# Nanobody design against YggL

The target was the 50S ribosome-binding protein YggL from Butyricimonas.

Target sequence: MRKRLRKKLHKGEFQELGFSFEAVIKENVDDNGFDAWMNELGKLLNQMGLNMIGSVYSGVCGGTITRQQGRVTLKEWELLSAWLREHAQIFDQVTVGKLEDLWRDD

Starting nanobody, numbered sequentially along the chain: QVQLQESGGGLVQAGGSLRLSCAASGRTISRYSMGWFRQAPGKEREFVAAVSGLTGSTYNADSVKGRFTISRDNAKNTVSLQMNSLKPEDTAVYYCAAAKIPFGDFGGRGYWGQGTQVTVSS

Predicted structure:
Amino acid sequence: MRKRLRKKLHKGEFQELGFSFEAVIKENVDDNGFDAWMNELGKLLNQMGLNMIGSVYSGVCGGTITRQQGRVTLKEWELLSAWLREHAQIFDQVTVGKLEDLWRDD
Amino acid sequence: QVQLQESGGGLVQAGGSLRLSCAASGRTISRYSMGWFRQAPGKEREFVAAVSGLTGSTYNADSVKGRFTISRDNAKNTVSLQMNSLKPEDTAVYYCAAAKIPFGDFGGRGYWGQGTQVTVSS
């Protein structure tokens, strides 16, 4: 498969691996409490060279953690999964997804 | 890639019900968050309802809470929106959307259907 086609299809060296999480924000947590948590996650992600795409709807925070182009490693996924569970005091529930291909379903 | 096709739109009197359906093709959507958005003439597209691909939880905009119910059938590769107690204010083009990113505005990684018209007459 030619390099240009691999890049278009996000295959081989152009594969993007990442994972998602979803967390239910406790009703008594205000914007300042959530922002403080998000800032701590942001510092960790920046230190690791990772990015996040996320949003909040109806008191639920969701995020997808990526390496802008490339792969989140299994070790990075394990570290972040543990961090998310250990820093979940502002949430009623936290769900962390598996490491997966962000463009393909196989 | 995913192709989405909405159906079930039409004309209905206020207080009535409609069920919208969104069929996905091209690949299985079981890991995708799915949502419905709507756009009335001269207004911005607004969120209506979503089901998370990660948790299976459902979410509704405040304006439709208690009246609309989103559901997903992974075996049929479809998502549906049951709309009850319809009001003239619900008149809009309704769009189905899908993305692997948790719900939200679907961050540019989303797939969108072509839309289906819902008109609620007084």

All structures and outcomes here were computed by modelling each complex and comparing the interfaces; none was measured.

## Round 1: Leu54 to Asn

Leu54, in the nanobody's CDR2, lay against target Ser20, Phe21, Glu22 and Thr95. With Asn there, predicted affinity fell sharply. The model could no longer place the nanobody reliably, which suggested that this patch of target strands needed a hydrophobic partner.

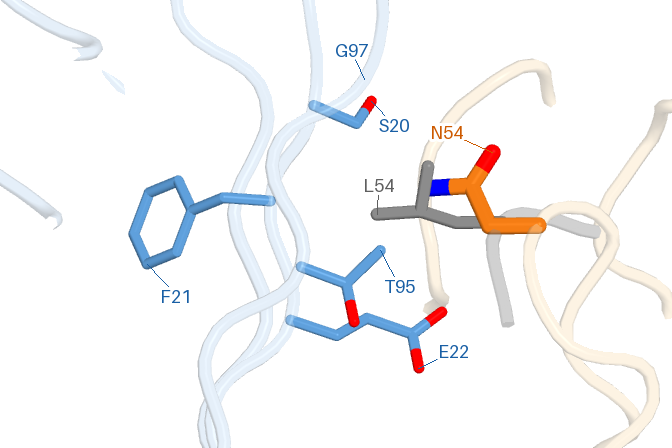
Leu54 to Asn beside target Ser20, Phe21, Glu22 and Thr95, with the old side chain gray, the new one orange and the target blue. These views use one predicted model apiece and draw its polar contacts as dashes; the description keeps to bonds found in a majority of the models.

## Round 2: Leu54 to Glu

The same leucine, spanning target Ser20 to Glu22 and Thr95, became Glu. This was predicted to be severely damaging. No dependable pose emerged, probably because hydrophobic cover was lost and a negative charge arrived beside target Glu22. The starting design remained the incumbent.

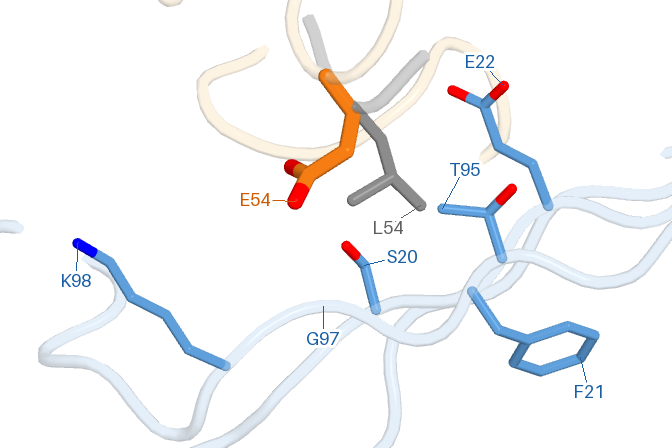
Leu54 to Glu near target Ser20, Phe21, Glu22 and Thr95.

## Round 3: Ser57 to Asn, Gly108 to Lys

Ser57 in CDR2 only grazed target Glu22, and Gly108 in CDR3 had no lasting contact. The double variant was a better predicted binder and became the incumbent.

Asn57 brushed target Glu22 and Gln93, while Lys108 found no stable partner. Elsewhere, nanobody Phe37 gained packing with target Tyr57, but nanobody Lys100 lost its hydrogen bonds to the target backbone. These contacts did not clearly explain the gain, and neither substitution could be credited alone.

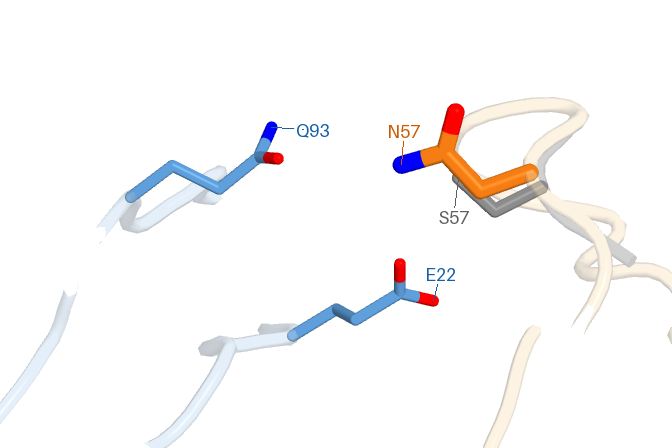
Ser57 to Asn near target Glu22 and Gln93.

## Round 4: Pro102 to Ser

In the incumbent, Pro102 of CDR3 made only glancing contact with target Ser20 and Glu100. Predicted affinity rose with Ser, and the substitution was carried forward.

Ser102 hydrogen-bonded to the backbone of target Gly63. Nanobody Asp105 also gained a hydrogen bond to target Thr64, and nanobody Lys100 regained one to the backbone of target Arg104. Replacing the rigid proline with a hydrogen-bond donor probably let the loop settle against the target strand.

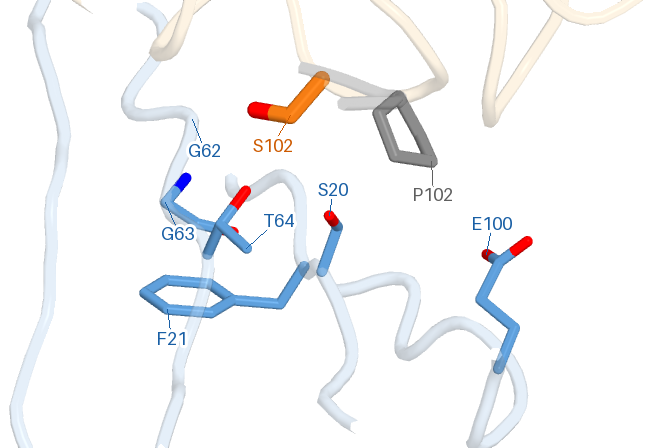
Pro102 to Ser beside target Ser20, Gly62, Gly63 and Thr64.

## Round 5: Thr55 to Ser

Thr55 in CDR2 hydrogen-bonded to target Glu22 and packed against both Glu22 and Thr95. Ser was predicted to be tolerated, with no real change, so the incumbent stayed. It kept the hydrogen bond while giving up the packing, suggesting that the hydroxyl mattered more than the methyl group.

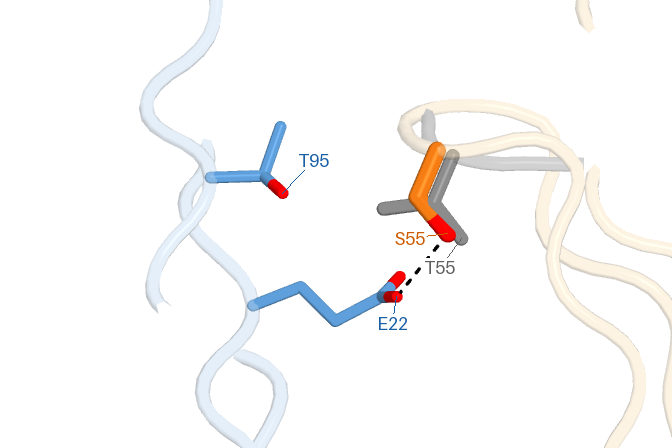
Thr55 to Ser next to target Glu22 and Thr95.

## Round 6: Gly104 to Thr

Gly104 in CDR3 made a backbone hydrogen bond to target Ser55. The Thr variant was a poorer predicted binder.

Thr104 touched target Gly54, Ser55 and Gly62 and hydrogen-bonded to Thr64, but the original backbone bond disappeared, as did the packing of nanobody Phe37 on target Tyr57. A branched side chain may have been too bulky for a loop lying so close to the target's glycine-rich strands.

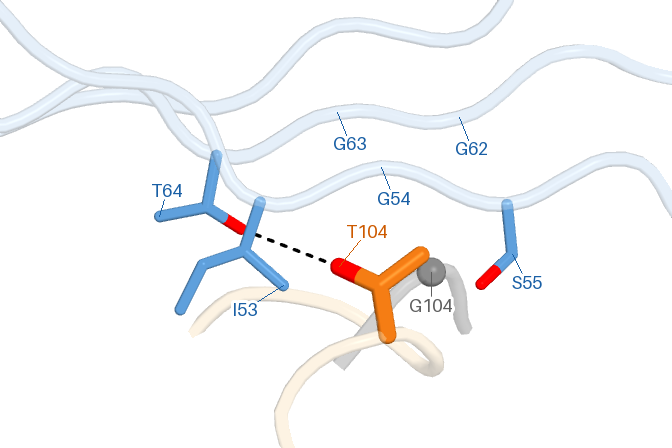
Gly104 to Thr among target Gly54, Ser55, Gly62 and Thr64.

## Round 7: Tyr59 to Ala, Phe103 to Arg

Tyr59 in CDR2 hydrogen-bonded to target Glu22 and packed against Glu22 and Val60. Phe103 in CDR3 covered target Glu22, Tyr57, Val60, Cys61 and Gly62. Together, the substitutions lowered predicted affinity.

Ala59 touched target Tyr57, and Arg103 formed a salt bridge with target Glu22. The new charge pair apparently could not compensate for removing two aromatic rings, though the cost of each was not separated.

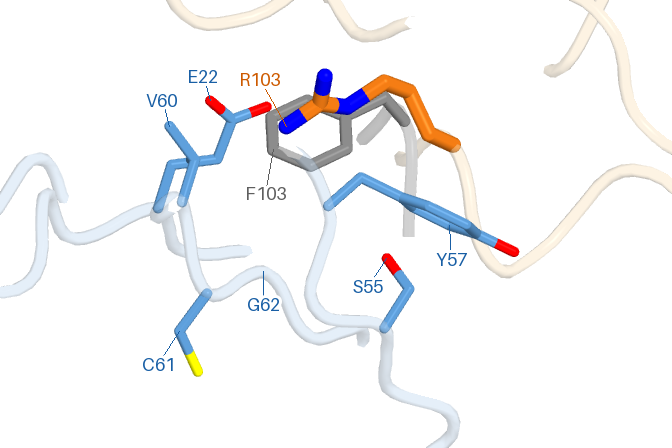
Phe103 to Arg near target Glu22, Tyr57, Val60 and Gly62.

## Round 8: Phe103 to His

Here Phe103 alone was changed, at its seat among target Glu22, Tyr57 and Val60 to Gly62. His was predicted to be damaging. Of those partners it retained only Tyr57, and nanobody Gly104 lost its backbone bond to target Ser55. A smaller, more polar ring seemed unable to fill this largely hydrophobic site.

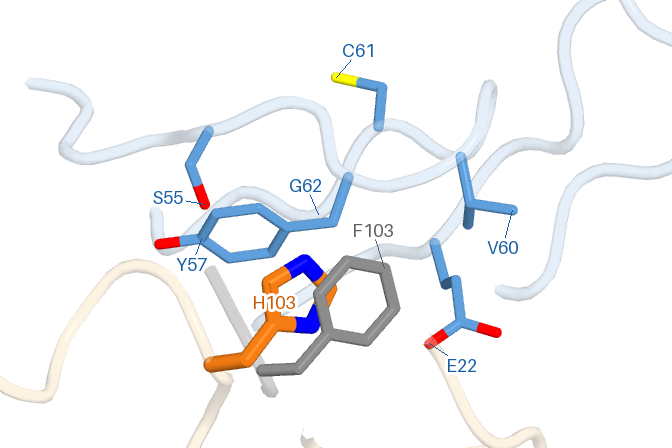
Phe103 to His beside target Glu22, Tyr57, Val60 and Cys61.

## Round 9: Thr55 to Arg, Phe103 to Glu

Both Thr55 and Phe103 contacted target Glu22, the first through a hydrogen bond and packing, the second as part of its broad footprint around target Tyr57 and Val60. Predicted affinity dropped steeply when both were replaced.

The model found no convincing pose. Glu103 would have put an acid in a hydrophobic site next to another acid, and Arg55 may have been too long for its place. Either could have been responsible.

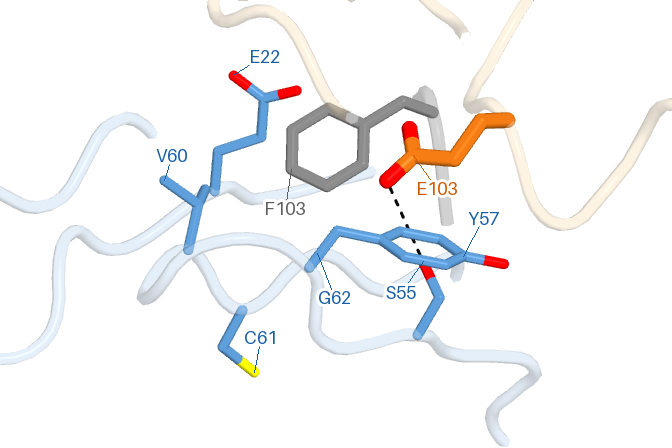
Phe103 to Glu near target Glu22, Tyr57, Val60 and Gly62.

## Round 10: Leu54 to Ile, Thr55 to Ser

Leu54 rested on target Phe21, Glu22 and Thr95, and Thr55 supplied a hydrogen bond to target Glu22. This pair made a poorer predicted binder.

Ser55 kept the hydrogen bond, while Ile54 touched target Ser20, Phe21 and Thr95 but not Glu22. Because Ser55 alone had been neutral in round 5, Ile54 was the likelier cause. Shape, as well as hydrophobicity, appeared to matter at this position.

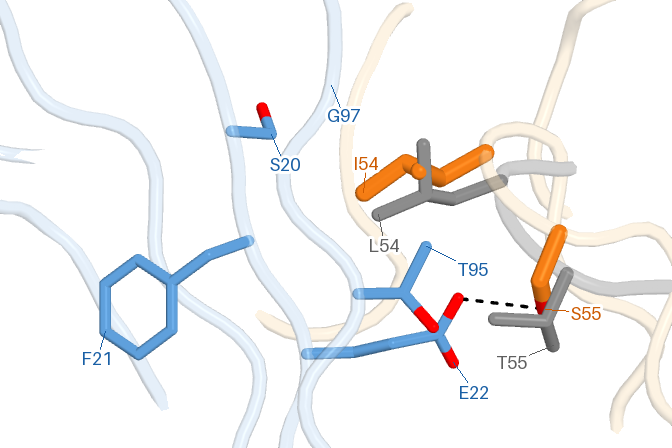
Leu54 to Ile and Thr55 to Ser against target Ser20, Phe21, Glu22 and Thr95.

## Round 11: Tyr59 to Asp, Gly104 to Ser

Tyr59 engaged target Glu22 and Val60, and the backbone of Gly104 bonded to target Ser55. The combination was predicted to be heavily damaging.

Asp59 touched only target Tyr57. Ser104 packed against target Gly54 and, like Thr104 before it, hydrogen-bonded to Thr64. Losing the cover over target Val60 and adding an acid near Glu22 was a plausible cause, but Ser104 may have contributed too.

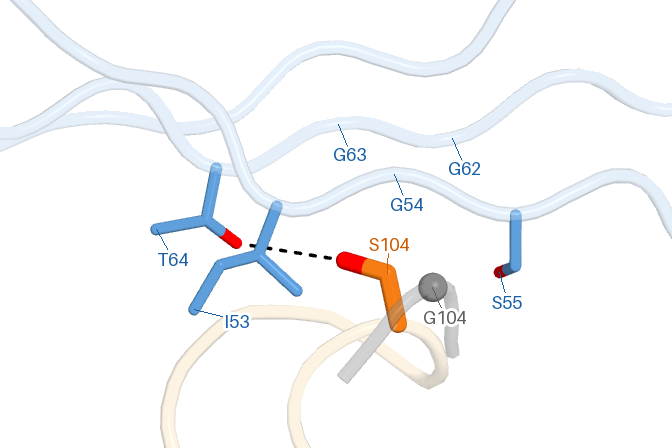
Gly104 to Ser among target Gly54, Ser55, Gly62 and Thr64.

## Round 12: Asp105 to Asn

The nanobody's Asp105, in CDR3, hydrogen-bonded to target Thr64. With Asn, predicted affinity was essentially unchanged, and the incumbent was kept. Asn105 lost that bond and merely skimmed target Ile53 and Ser55, while nanobody Ile101 picked up contact with target Thr64. Neither the charge nor the bond seemed essential.

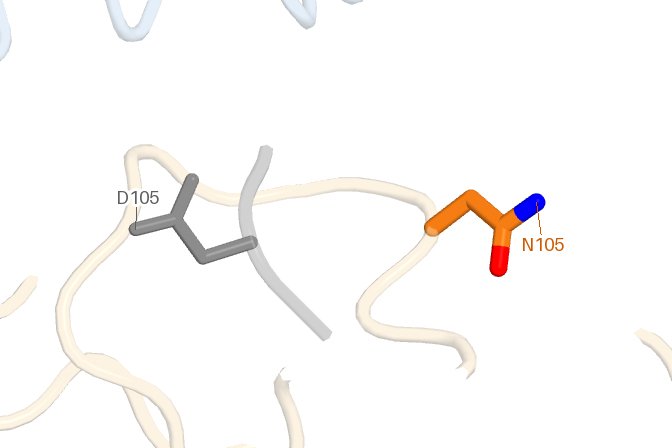
Asp105 to Asn, with the old nanobody laid onto the new pose and no target residue near enough to draw.

## Round 13: Thr55 to Tyr, Lys100 to Tyr

Thr55 sat against target Glu22 and Thr95, and Lys100 in CDR3 hydrogen-bonded to the backbone of target Arg104. The double tyrosine variant was a much poorer predicted binder.

Its placement on the target was uncertain. Tyr55 may have crowded a site suited to a small residue, and Tyr100 removed a positive charge facing the target's acidic C-terminal loop. The two effects could not be told apart.

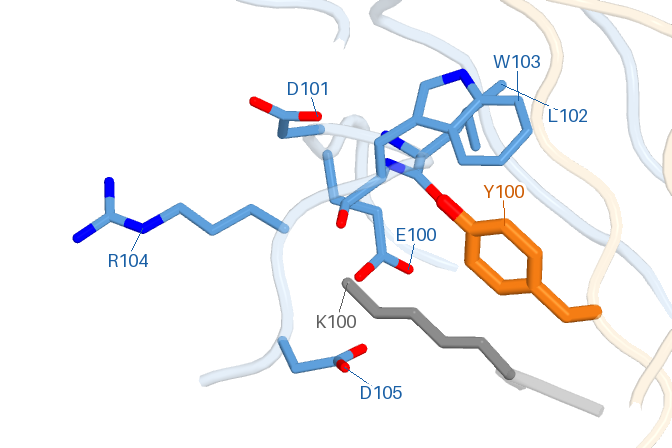
Lys100 to Tyr, with the variant laid onto the earlier design's pose, near target Asp101, Leu102, Arg104 and Asp105.

## Round 14: Arg27 to Val, Asn57 to Arg

Arg27 in CDR1 formed a salt bridge with target Asp105, while Asn57 lightly touched target Glu22 and Gln93. Predicted affinity fell with these substitutions.

Val27 had no persistent contact, and Arg57 gained a hydrogen bond to target Gln93. The lost salt bridge may have outweighed the new bond, although neither substitution was tested alone.

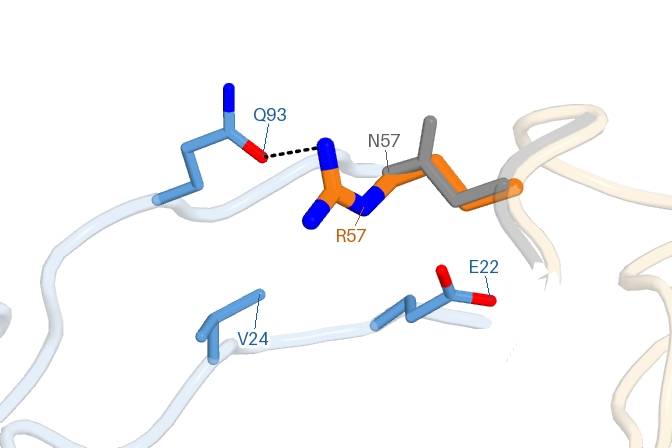
Asn57 to Arg near target Glu22, Val24 and Gln93.

## Round 15: Phe103 to Pro

Phe103, the ring spanning target Glu22, Tyr57 and Val60 to Gly62, became Pro. The result was a large fall in predicted affinity. Pro103 made only faint contact with target Glu22 and Tyr57, and nanobody Phe37 lost its hold on that tyrosine. Proline probably left the site unfilled and may also have distorted the loop.

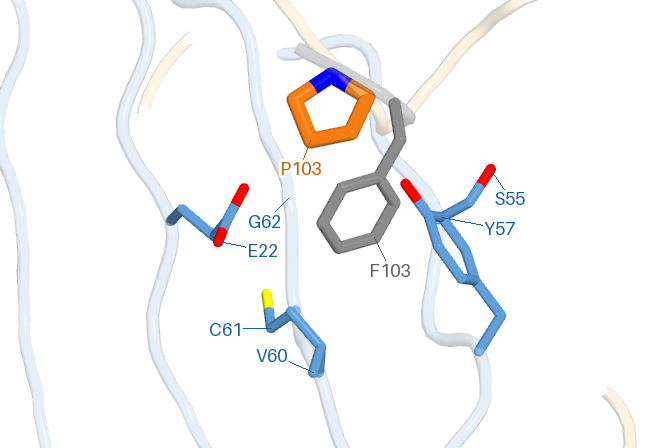
Phe103 to Pro beside target Glu22, Tyr57, Val60 and Gly62.

## Round 16: Thr55 to Gly

Thr55, with its hydrogen bond to target Glu22 and packing on target Thr95, was reduced to Gly. This was predicted to be very damaging. Gly55 held no regular contact with the target. Since Ser had been tolerated, the missing hydroxyl was the likely problem, perhaps compounded by a more flexible CDR2.

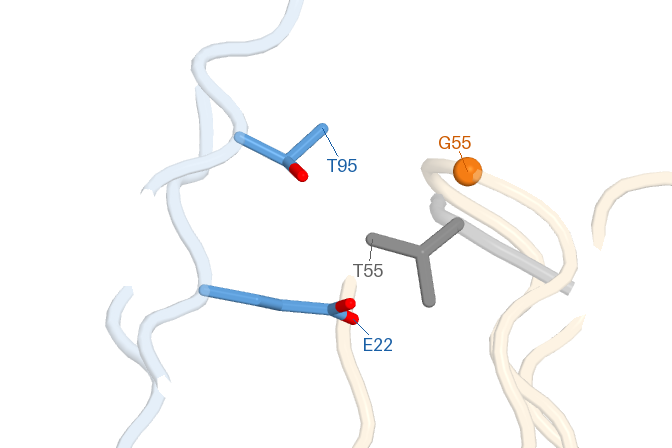
Thr55 to Gly next to target Glu22 and Thr95.

## Round 17: Tyr59 to Leu, Gly104 to Ala

Tyr59 hydrogen-bonded to target Glu22 and packed on Glu22 and Val60, while Gly104 offered its backbone bond to target Ser55. The pair was predicted to be advantageous and became the incumbent.

Leu59 kept the packing on target Val60 without the hydrogen bond. Ala104 traded its backbone bond for packing against target Gly54, Gly62 and Gly63, and nanobody Phe103 gained contact with target Ser55. A methyl group plausibly fitted the shallow glycine surface better than the polar side chains tried earlier, but the gain could not be assigned to either substitution alone.

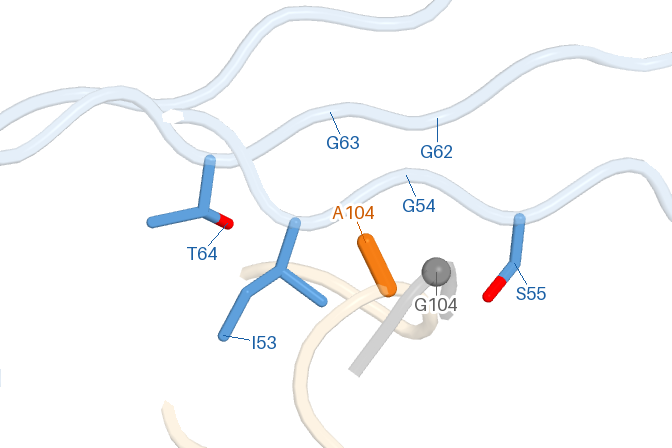
Gly104 to Ala against target Gly54, Gly62 and Gly63.

## The best design

The round 17 variant was the best overall, a far better predicted binder than the start, with a confidently modelled interface. It carried Ser57 to Asn, Tyr59 to Leu, Pro102 to Ser, Gly104 to Ala and Gly108 to Lys.

Final sequence: QVQLQESGGGLVQAGGSLRLSCAASGRTISRYSMGWFRQAPGKEREFVAAVSGLTGNTLNADSVKGRFTISRDNAKNTVSLQMNSLKPEDTAVYYCAAAKISFADFGKRGYWGQGTQVTVSS

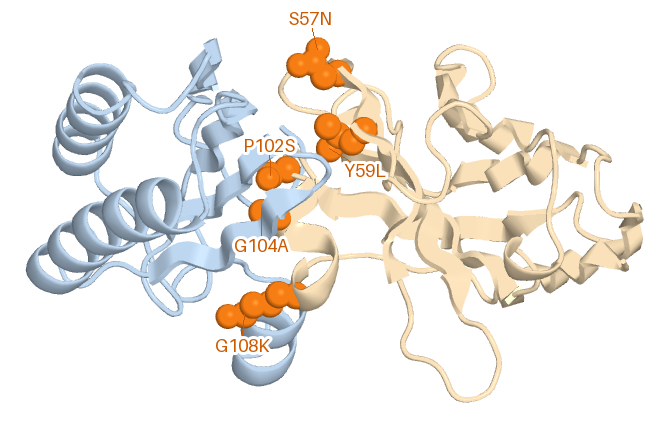
The whole final complex, with the target pale blue, the nanobody pale orange and the side chains that differ from the start as orange spheres.

## What this target wants from a binder

The predictions favored two hydrophobic anchors on the nanobody: Leu54 over target Phe21, Glu22 and Thr95, and Phe103 against target Tyr57 and Val60 to Gly62. Framework Phe37 and Phe47 added packing around target Tyr57. Target Glu22 was best met by small hydroxyl residues, with nanobody Ser52 and either Thr or Ser at 55 supplying hydrogen bonds.

Along the target's glycine-rich strands, the models preferred Ser to Pro at nanobody position 102. They also favored Ala104 together with Leu59, which covered target Val60. At the edge, basic side chains paired with target acids in the final model: nanobody Arg27 and Lys100 with Asp105, Arg31 with Glu100, and Arg109 with Glu16. Most of these pairs were not tested individually.

The predictions argued against polar residues at nanobody position 54, His or Pro at 103, Gly at 55 and Thr at 104. With less certainty, because they came in pairs, they also disfavored Ile at 54, bulky residues at 55, Ala or Asp at 59, and charged residues at 103.